# A helical minibinder for phosphoenolpyruvate--glycerone phosphotransferase

The binder covers a mostly helical surface on phosphoenolpyruvate--glycerone phosphotransferase from Lactobacillales. Hydrophobic side chains make up much of this patch, alongside several glutamates and a short loop. The binder lays two helices across it.

Target sequence: MKAIILVSHSEKISEGLKEMLEEMIDSTAVRIISAGGTGDGRLGTNAITIYEHLNACCECEEIYIFADIGSSILSSETAIEMMDLEEDRQKVTLFDAPLIEGAFIGAVQASIGACTEDILEEISLNK

Starting binder sequence: VERFLAEGKQLRREFERKHRGLMRELDQTSSPKDVARIEEAIRRLKKRYVRSVARPVKRWLAQ

Here is the predicted structure of the unmutated complex.
């Protein structure tokens, strides 16, 4: 089981993206998590919220983060650093890709069992 | 948006149908040579499916 965490400066953006992904892929094959916004309806991101999602997915084989820009990337990096166990941090990949495009490519591949390296390759080819 | 999602769902259905067919063929063979051939066919099917979705995503976002 793989998990995908969507980090956007807007909760509405990450929630909408989650809905679109779940409609296109088999949502039982990959867990998709919306982690955008600050949790109070304001713009921005919250590293603590992202960290809580990472911990909730500790049983997953791999955890993939797609972030838009700026503080979303920094908050995601901070959340990864907050994890205590190196083996848990090693399961997390923060992709260098546009949020929407990367999330679609990553979710489709994860849903059919692709490994992290295959996902990285396809994302680099689509830049 | 609705047309893009409909295209994705159609591509998934085609992939799943072909994948089930190959899995049935795999279950019916005991030959190591045929197993290797069918597994390679599955790998190719998966690559085609991923790439068939990636191009429409780029076109949709470019609008």
């Amino acid at each position: 089981m793989k998990a995908i965490i969507l980090v956007s400066h807007s909760e509405k953006i990450s929630e909408g993206l989650k809905e679109m992904l779940e409609e296109m892929i088999d949502s039982t094959a990959v867990r998709i998590i919306s982690a955008g916004g600050t949790g109070d309806g304001r713009l921005g991101t919250n590293a603590i919220t992202i960290y809580e999602h990472l911990n909730a997915c500790c049983e997953c084989e791999e955890i993939y983060i797609f972030a838009d820009i700026g503080s979303s990337i920094l908050s995601s990096e901070t959340a990864i650093e907050m994890m205590d166990l190196e083996e848990d941090r090693q399961k997390v990949t923060l992709f260098d890709a546009p949020l929407i495009e990367g999330a679609f490519i990553g979710a489709v591949q994860a849903s059919i069992g692709a490994c992290t390296e295959d996902i990285l390759e396809e994302i680099s080819l689509n830049k | 948006v609705e047309r893009f999602l409909a295209e994705g769902k159609q591509l998934r259905r085609e992939f799943e149908r072909k994948h089930r067919g190959l899995m049935r063929e795999l279950d019916q063979t005991s030959s190591p040579k045929d197993v290797a051939r069918i597994e390679e066919a599955i790998r190719r099917l998966k690559k085609r499916y991923v790439r068939s979705v990636a191009r429409p995503v780029k076109r949709w976002l470019a609008q």

Nothing here has been assayed: all structures and effects on binding are a model's predictions. Each design makes several swaps in the baseline, the best binder so far, and is compared with it. Swapped residues always belong to the binder.

## The ends of the contact patch

The first design carries F4->L + L5->R + L61->F. Originally F4 rests against target M20, M24 and F104, L5 against M20, and L61 against I100 and E101. With these swaps, the binder is expected to bind less tightly. It has no reliable placement on the target, so its contacts cannot be read. The arginine's charge may suit the nearby methionine poorly. The starting binder remains the baseline.

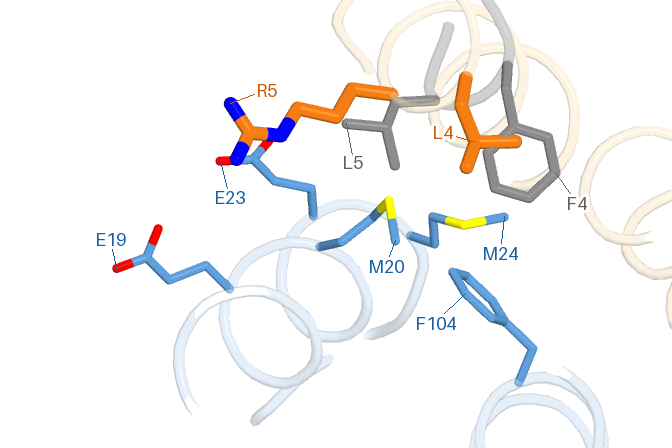
F4->L + L5->R near target M20, M24 and F104, with old side chains in gray, new ones in orange and target residues in blue. Each close-up shows one of several predicted models, with close polar atoms joined by dashes; a bond that most other predictions lack is treated as absent in the text.

In M23->R + K46->Q + P56->A, only K46 starts with a steady contact, touching target I112 and hydrogen bonding to its backbone. After these swaps, the binder shows a large predicted gain in affinity and becomes the baseline. Q46 still touches I112 but lacks the hydrogen bond, and R23 and A56 make no steady contact. The contacts do not explain the gain. Removing a proline may steady the second helix, although no single swap can be credited.

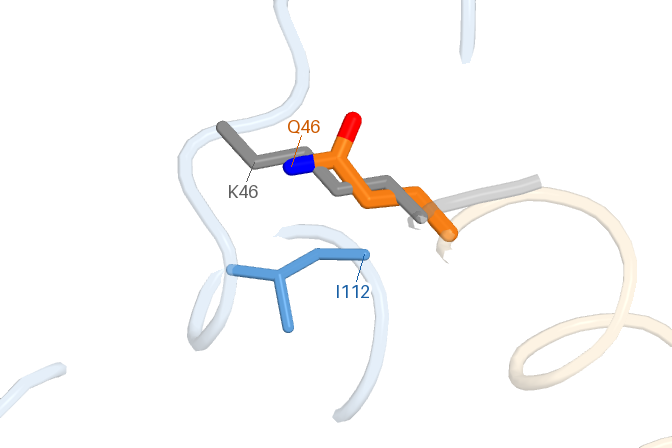
K46->Q beside target I112.

## The first helix, the target loop and the hydrophobic center

The design L5->K + K9->T + Y49->A replaces a leucine on target M20, a lysine salt-bridged to target E23, and a tyrosine on target V108 and I112. In the model, this combination seems to hurt binding badly. No dependable bound arrangement emerges, plausibly because a charge pair and hydrophobic packing are given up together.

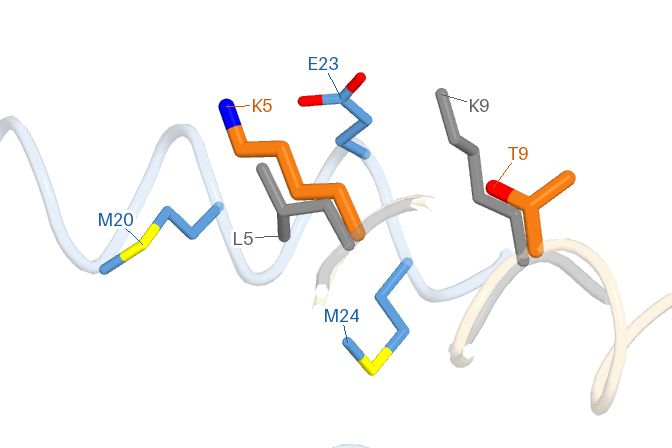
L5->K + K9->T, laid onto the earlier design's pose, near target M20, E23 and M24.

Next comes R12->P + F15->I + Y49->Q + A54->K. R12 hydrogen bonds to the backbone of target I25 in the loop, while F15 meets target I112, Y49 meets V108 and I112, and A54 meets I105. The prediction suggests much weaker binding. The binder's position becomes uncertain. Proline probably disturbs the first helix, and glutamine and lysine bring polar groups to a hydrophobic surface.

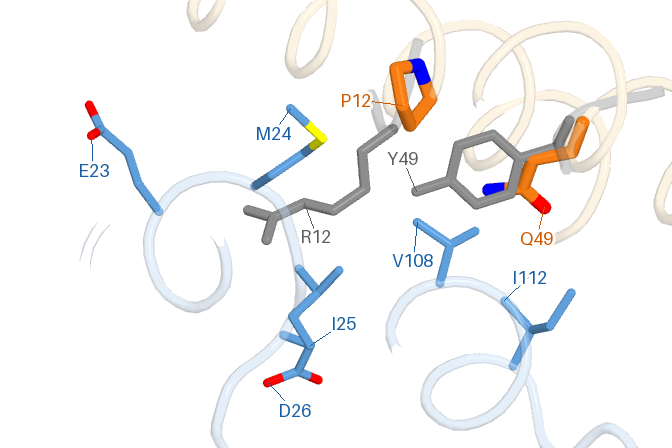
R12->P + Y49->Q, laid onto the earlier design's pose, near target I25, D26, V108 and I112.

Consider L5->R + G8->S + R12->L + L61->K. On the target, L5 contacts M20, G8 grazes M24, R12 holds I25, and L61 covers I100 and E101. Relative to the baseline, predicted affinity is sharply lowered. The model settles on no clear complex. Likely costs are the charges replacing two packing leucines and the loss of the arginine's hydrogen bond.

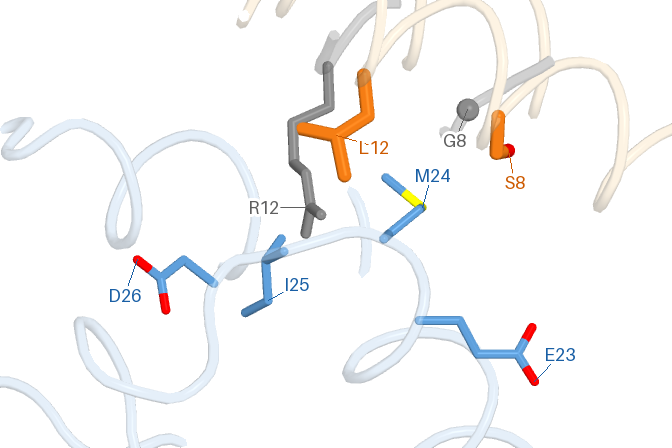
R12->L + G8->S near target M24, I25 and D26.

Before R12->L + Y49->F + A54->Y + K58->R, the old residues touch, in order, target I25, V108 with I112, I105, and N126. With these swaps, the binder is expected to hold less tightly. F49 keeps the tyrosine's partners, Y54 extends to target N126, and R58 forms a salt bridge with target E101 and a hydrogen bond to the N126 backbone. L12, however, only brushes the target. Its side chain cannot hydrogen bond to the loop, which may outweigh the additions.

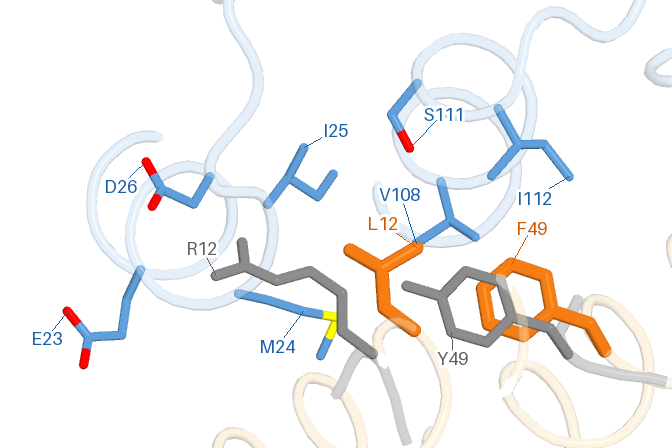
R12->L + Y49->F near target M24, I25, V108 and I112.

## The second helix and the acidic edge

The swaps R51->N + V57->I + K58->S alter an arginine salt-bridged to target E122, a valine against target E101 and F104, and a lysine against target N126. After them, the binder shows a computed loss in affinity. I57 keeps the valine's partners, but N51 scarcely reaches E122, S58 has no steady contact, and binder A54 and L61 lose target I105 and I100, respectively. The short, neutral side chains probably serve this acidic edge less well than long, positive ones.

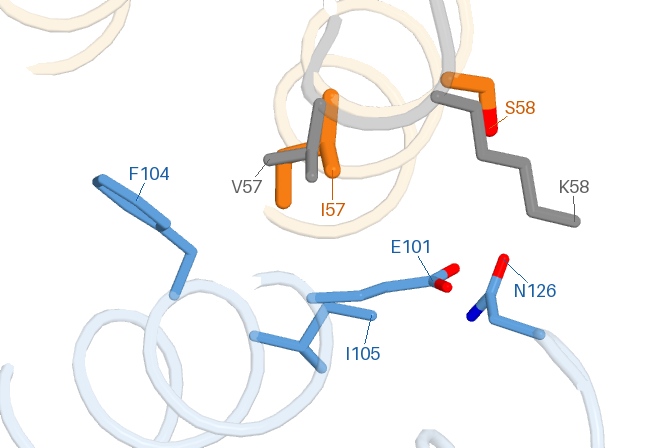
V57->I + K58->S near target E101, F104, I105 and N126.

In L5->I + R51->Q + V57->F, the outgoing leucine touches target M20, the arginine pairs with E122, and the valine sits against E101 and F104. This set seems to harm modelled binding greatly. I5 adds target E23 and M24, and F57 adds I100. Yet the E122 salt bridge disappears, binder W60 and L61 lose I100, and K58 loses N126. The bulky ring may displace the end of the helix, compounding the missing charge pair.

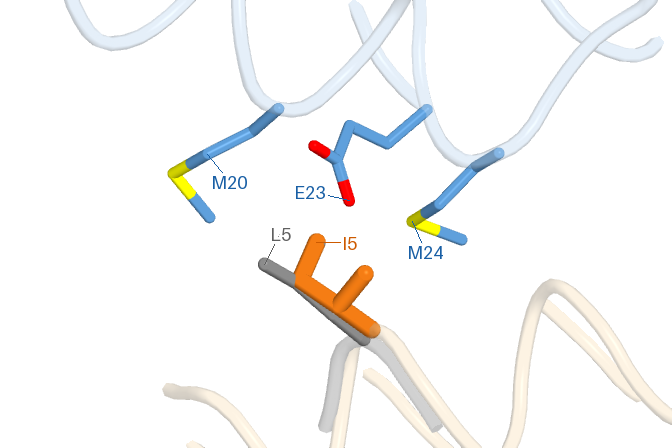
L5->I beside target M20, E23 and M24.

Another design carries G8->A + E16->Q + Q46->K + A54->V. G8 lightly touches target M24, E16 has no steady partner, Q46 meets target I112, and A54 meets I105. By prediction, the changes appear to weaken binding. A8 now packs against M24, K46 regains its hydrogen bond to the I112 backbone, and V54 keeps I105. These contacts do not account for the loss, and the baseline remains the second design.

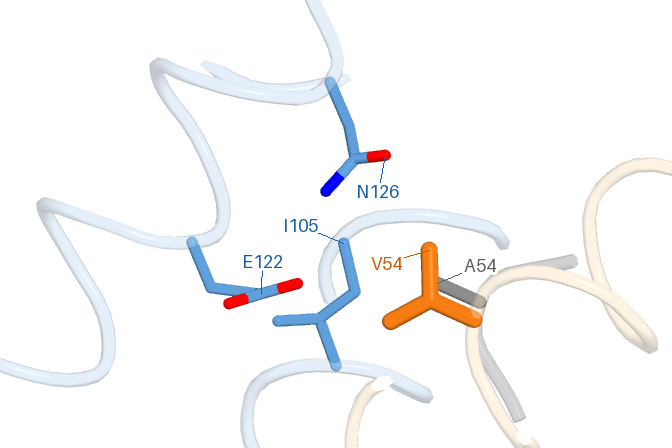
A54->V near target I105, E122 and N126.

## The methionine patch and the binder's noncontact surface

Consider F4->L + F15->Y + K33->R + R43->K. F4 lies against target M24 and F104, and F15 against target I112, while K33 and R43 have no lasting contact. Predicted affinity is raised, and this design becomes the baseline. L4 only skims the target and Y15 keeps I112. Binder V1 now reaches target M20, and L5 adds E23 and M24. A smaller residue at position 4 may let its neighbors settle closer, though its effect is not isolated.

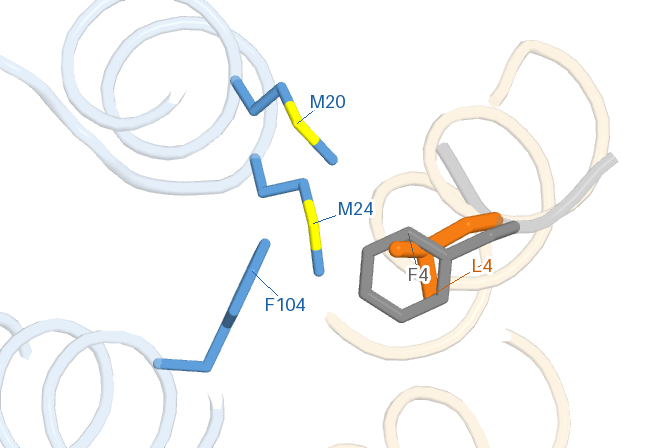
F4->L beside target M20, M24 and F104.

The design E40->R + A41->E + S52->A changes second-helix residues that have no steady contact with the target. With these swaps, the binder is expected to bind more tightly, and all three join the baseline. The new residues also lack steady contacts, but binder V50 gains target I105 and V108. The benefit is probably indirect: alanine favors helices, and the rearranged charges may support the fold.

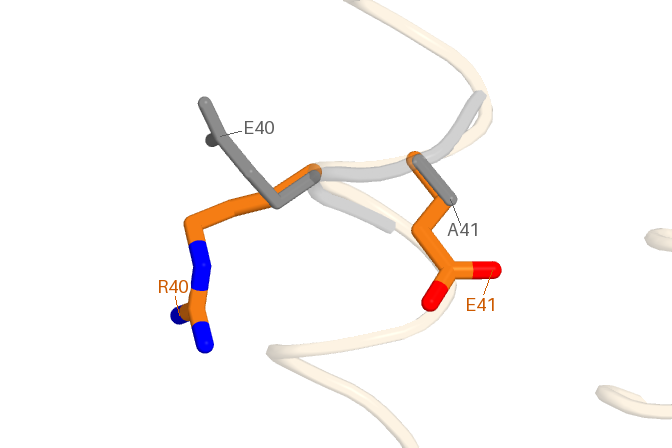
E40->R + A41->E, with no target residue close enough to be drawn.

## Packing along both helices

In L4->F + K43->R + Y49->Q, the leucine starts in light contact with target M20, M24 and F104, the lysine has no steady partner, and the tyrosine covers target V108 and I112. After these swaps, the binder shows a large predicted loss in affinity. F4 packs against M24 and F104 again, while the contacts recently gained by V1 and L5 vanish. Q49 merely grazes V108. Losing the aromatic ring over this hydrophobic spot is a likely contributor.

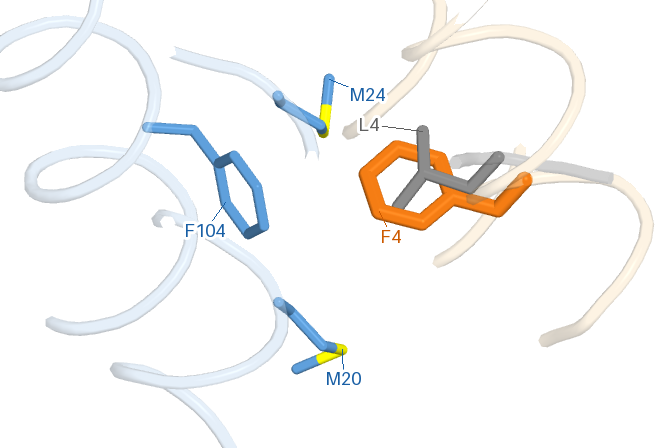
L4->F beside target M20, M24 and F104.

The set K9->H + R12->A + A54->S + V57->A involves both helices. On the target, K9 pairs with E23, R12 holds I25 and D26, A54 touches I105, and V57 touches E101 and F104. The swaps seem to damage computed binding severely. No trustworthy placement remains, perhaps because the first helix loses its polar anchors while the second loses hydrophobic surface.

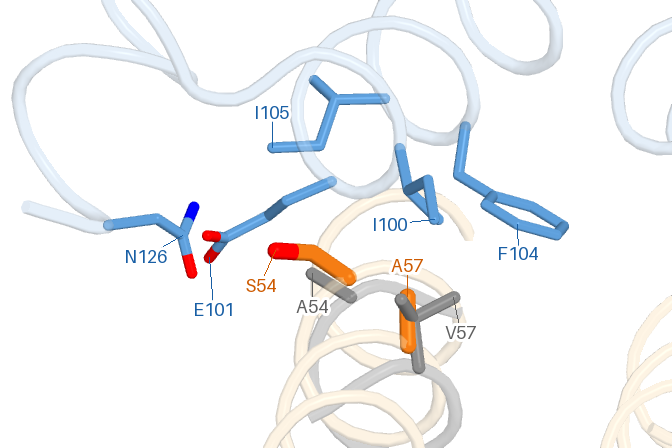
V57->A + A54->S near target E101, F104 and I105.

Next is L5->P + V50->F + V53->E. L5 spans target M20, E23 and M24, V50 sits among target I105, V108, Q109 and E122, and V53 meets target F104 and V108. The model points to much poorer binding and cannot place the binder with confidence. Each swap is suspect: proline disrupts helices, phenylalanine may crowd the valine's space, and glutamate puts a charge against nonpolar side chains.

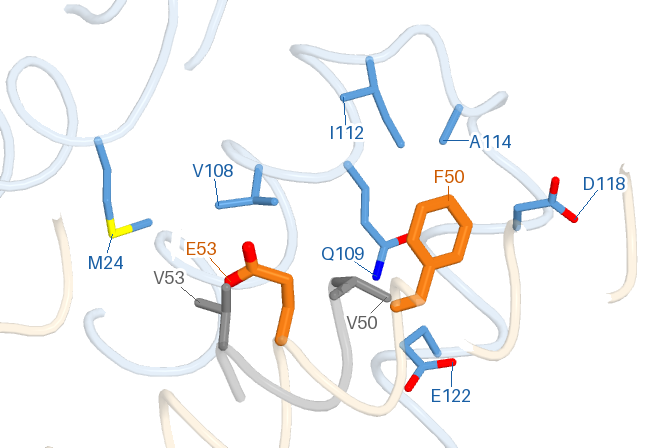
V50->F + V53->E near target V108, Q109, I112 and E122.

Consider L4->F + Y15->F + Q46->K + A52->G. L4 brushes target M20, M24 and F104, Y15 and Q46 touch target I112, and A52 has no steady partner. Relative to the baseline, predicted affinity is lowered. F4 packs more fully, F15 keeps I112, and K46 restores its hydrogen bond, but V1 loses target M20 and L5 loses E23 and M24. This repeated pattern suggests that F4 holds its neighbors away. Glycine may also loosen the second helix.

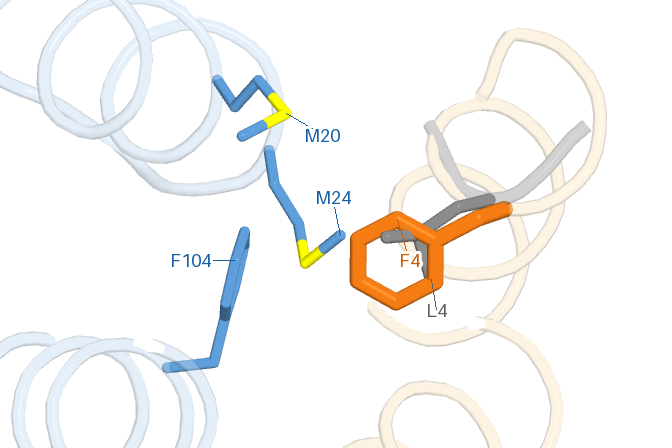
L4->F near target M20, M24 and F104.

Before R12->I + A54->F + K58->N, R12 grips the target loop, A54 touches target I105, and K58 bonds to target E101 and the N126 backbone. With these swaps, the binder is expected to bind far less tightly. I12 and N58 make only glancing contacts. F54 adds E101 and N126, but binder V50 loses target I105, V108 and E122. The ring may wedge the helix outward just as polar anchors are removed.

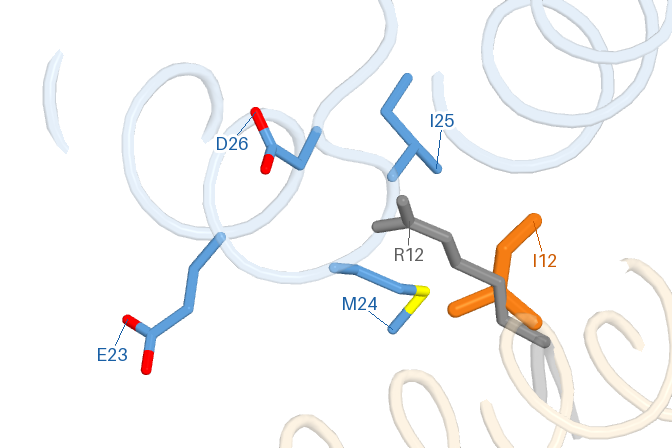
R12->I near target M24, I25 and D26.

The design Y15->R + V57->A + L61->M replaces a tyrosine on target I112, a valine on target E101 and F104, and a leucine on target I100 and E101. After these swaps, computed affinity falls steeply. R15 and M61 retain their predecessors' partners, but A57 loses E101, and binder V50 loses target I105 and E122. Alanine may leave a gap, and arginine may suit I112 less well than an aromatic ring does.

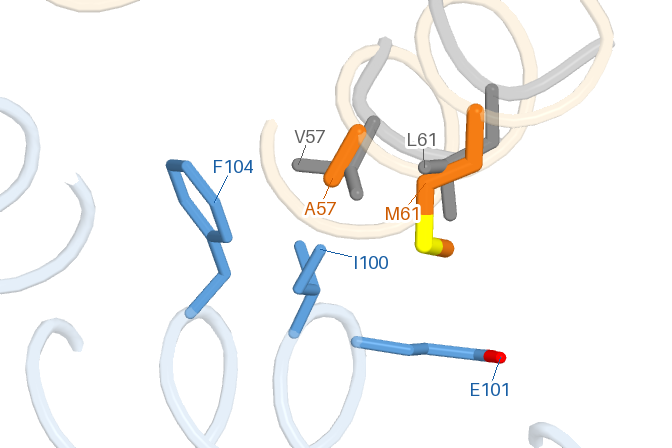
L61->M + V57->A near target I100, E101 and F104.

## What the target wants from a binder

The best design is the baseline established by E40->R + A41->E + S52->A, which also carries M23->R + K46->Q + P56->A and F4->L + F15->Y + K33->R + R43->K. Its interface is confidently modelled, and it is predicted to bind far better than the starting binder.

Final binder sequence: VERLLAEGKQLRREYERKHRGLRRELDQTSSPRDVARIEREIKRLQKRYVRAVARAVKRWLAQ

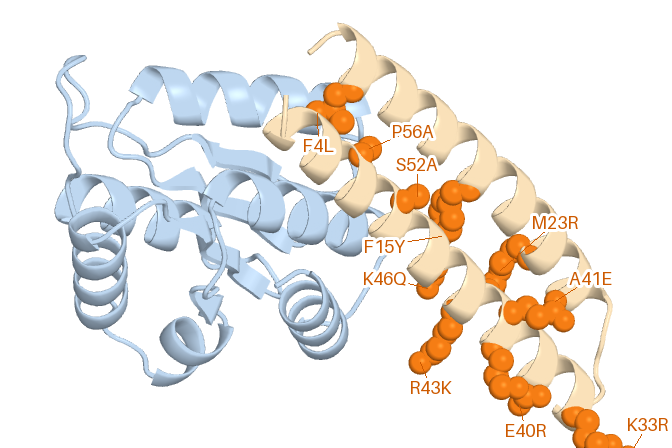
The whole final complex, with the target in pale blue, the binder in pale orange and side chains that differ from the start as orange spheres.

The predictions favor a closely fitted hydrophobic face. Binder Y49, V50, V53, A54 and V57 cover target F104, I105, V108 and I112, with an aromatic ring at 49, a small side chain at 54 and valines at the other positions. Around them, binder L5 and W60 meet target M20, L61 meets I100, and Y15 and Q46 meet I112. Leucine appears preferable to phenylalanine at position 4.

At the edges, the predictions favor long, positive side chains: K9 for target E23, R12 for the I25 backbone, R51 for E122, and K58 for E101 and the N126 backbone. They disfavor prolines within the helices, polar or charged replacements on the hydrophobic face, bulky rings at 50, 54 or 57, and alanine at 57. Because the swaps come in groups, each of these preferences is an inference.

Most retained swaps make no steady contact with the target, and several designs that add contacts fare worse. The predictions therefore favor preserving the central packing and its charged anchors while tuning the helices that present them.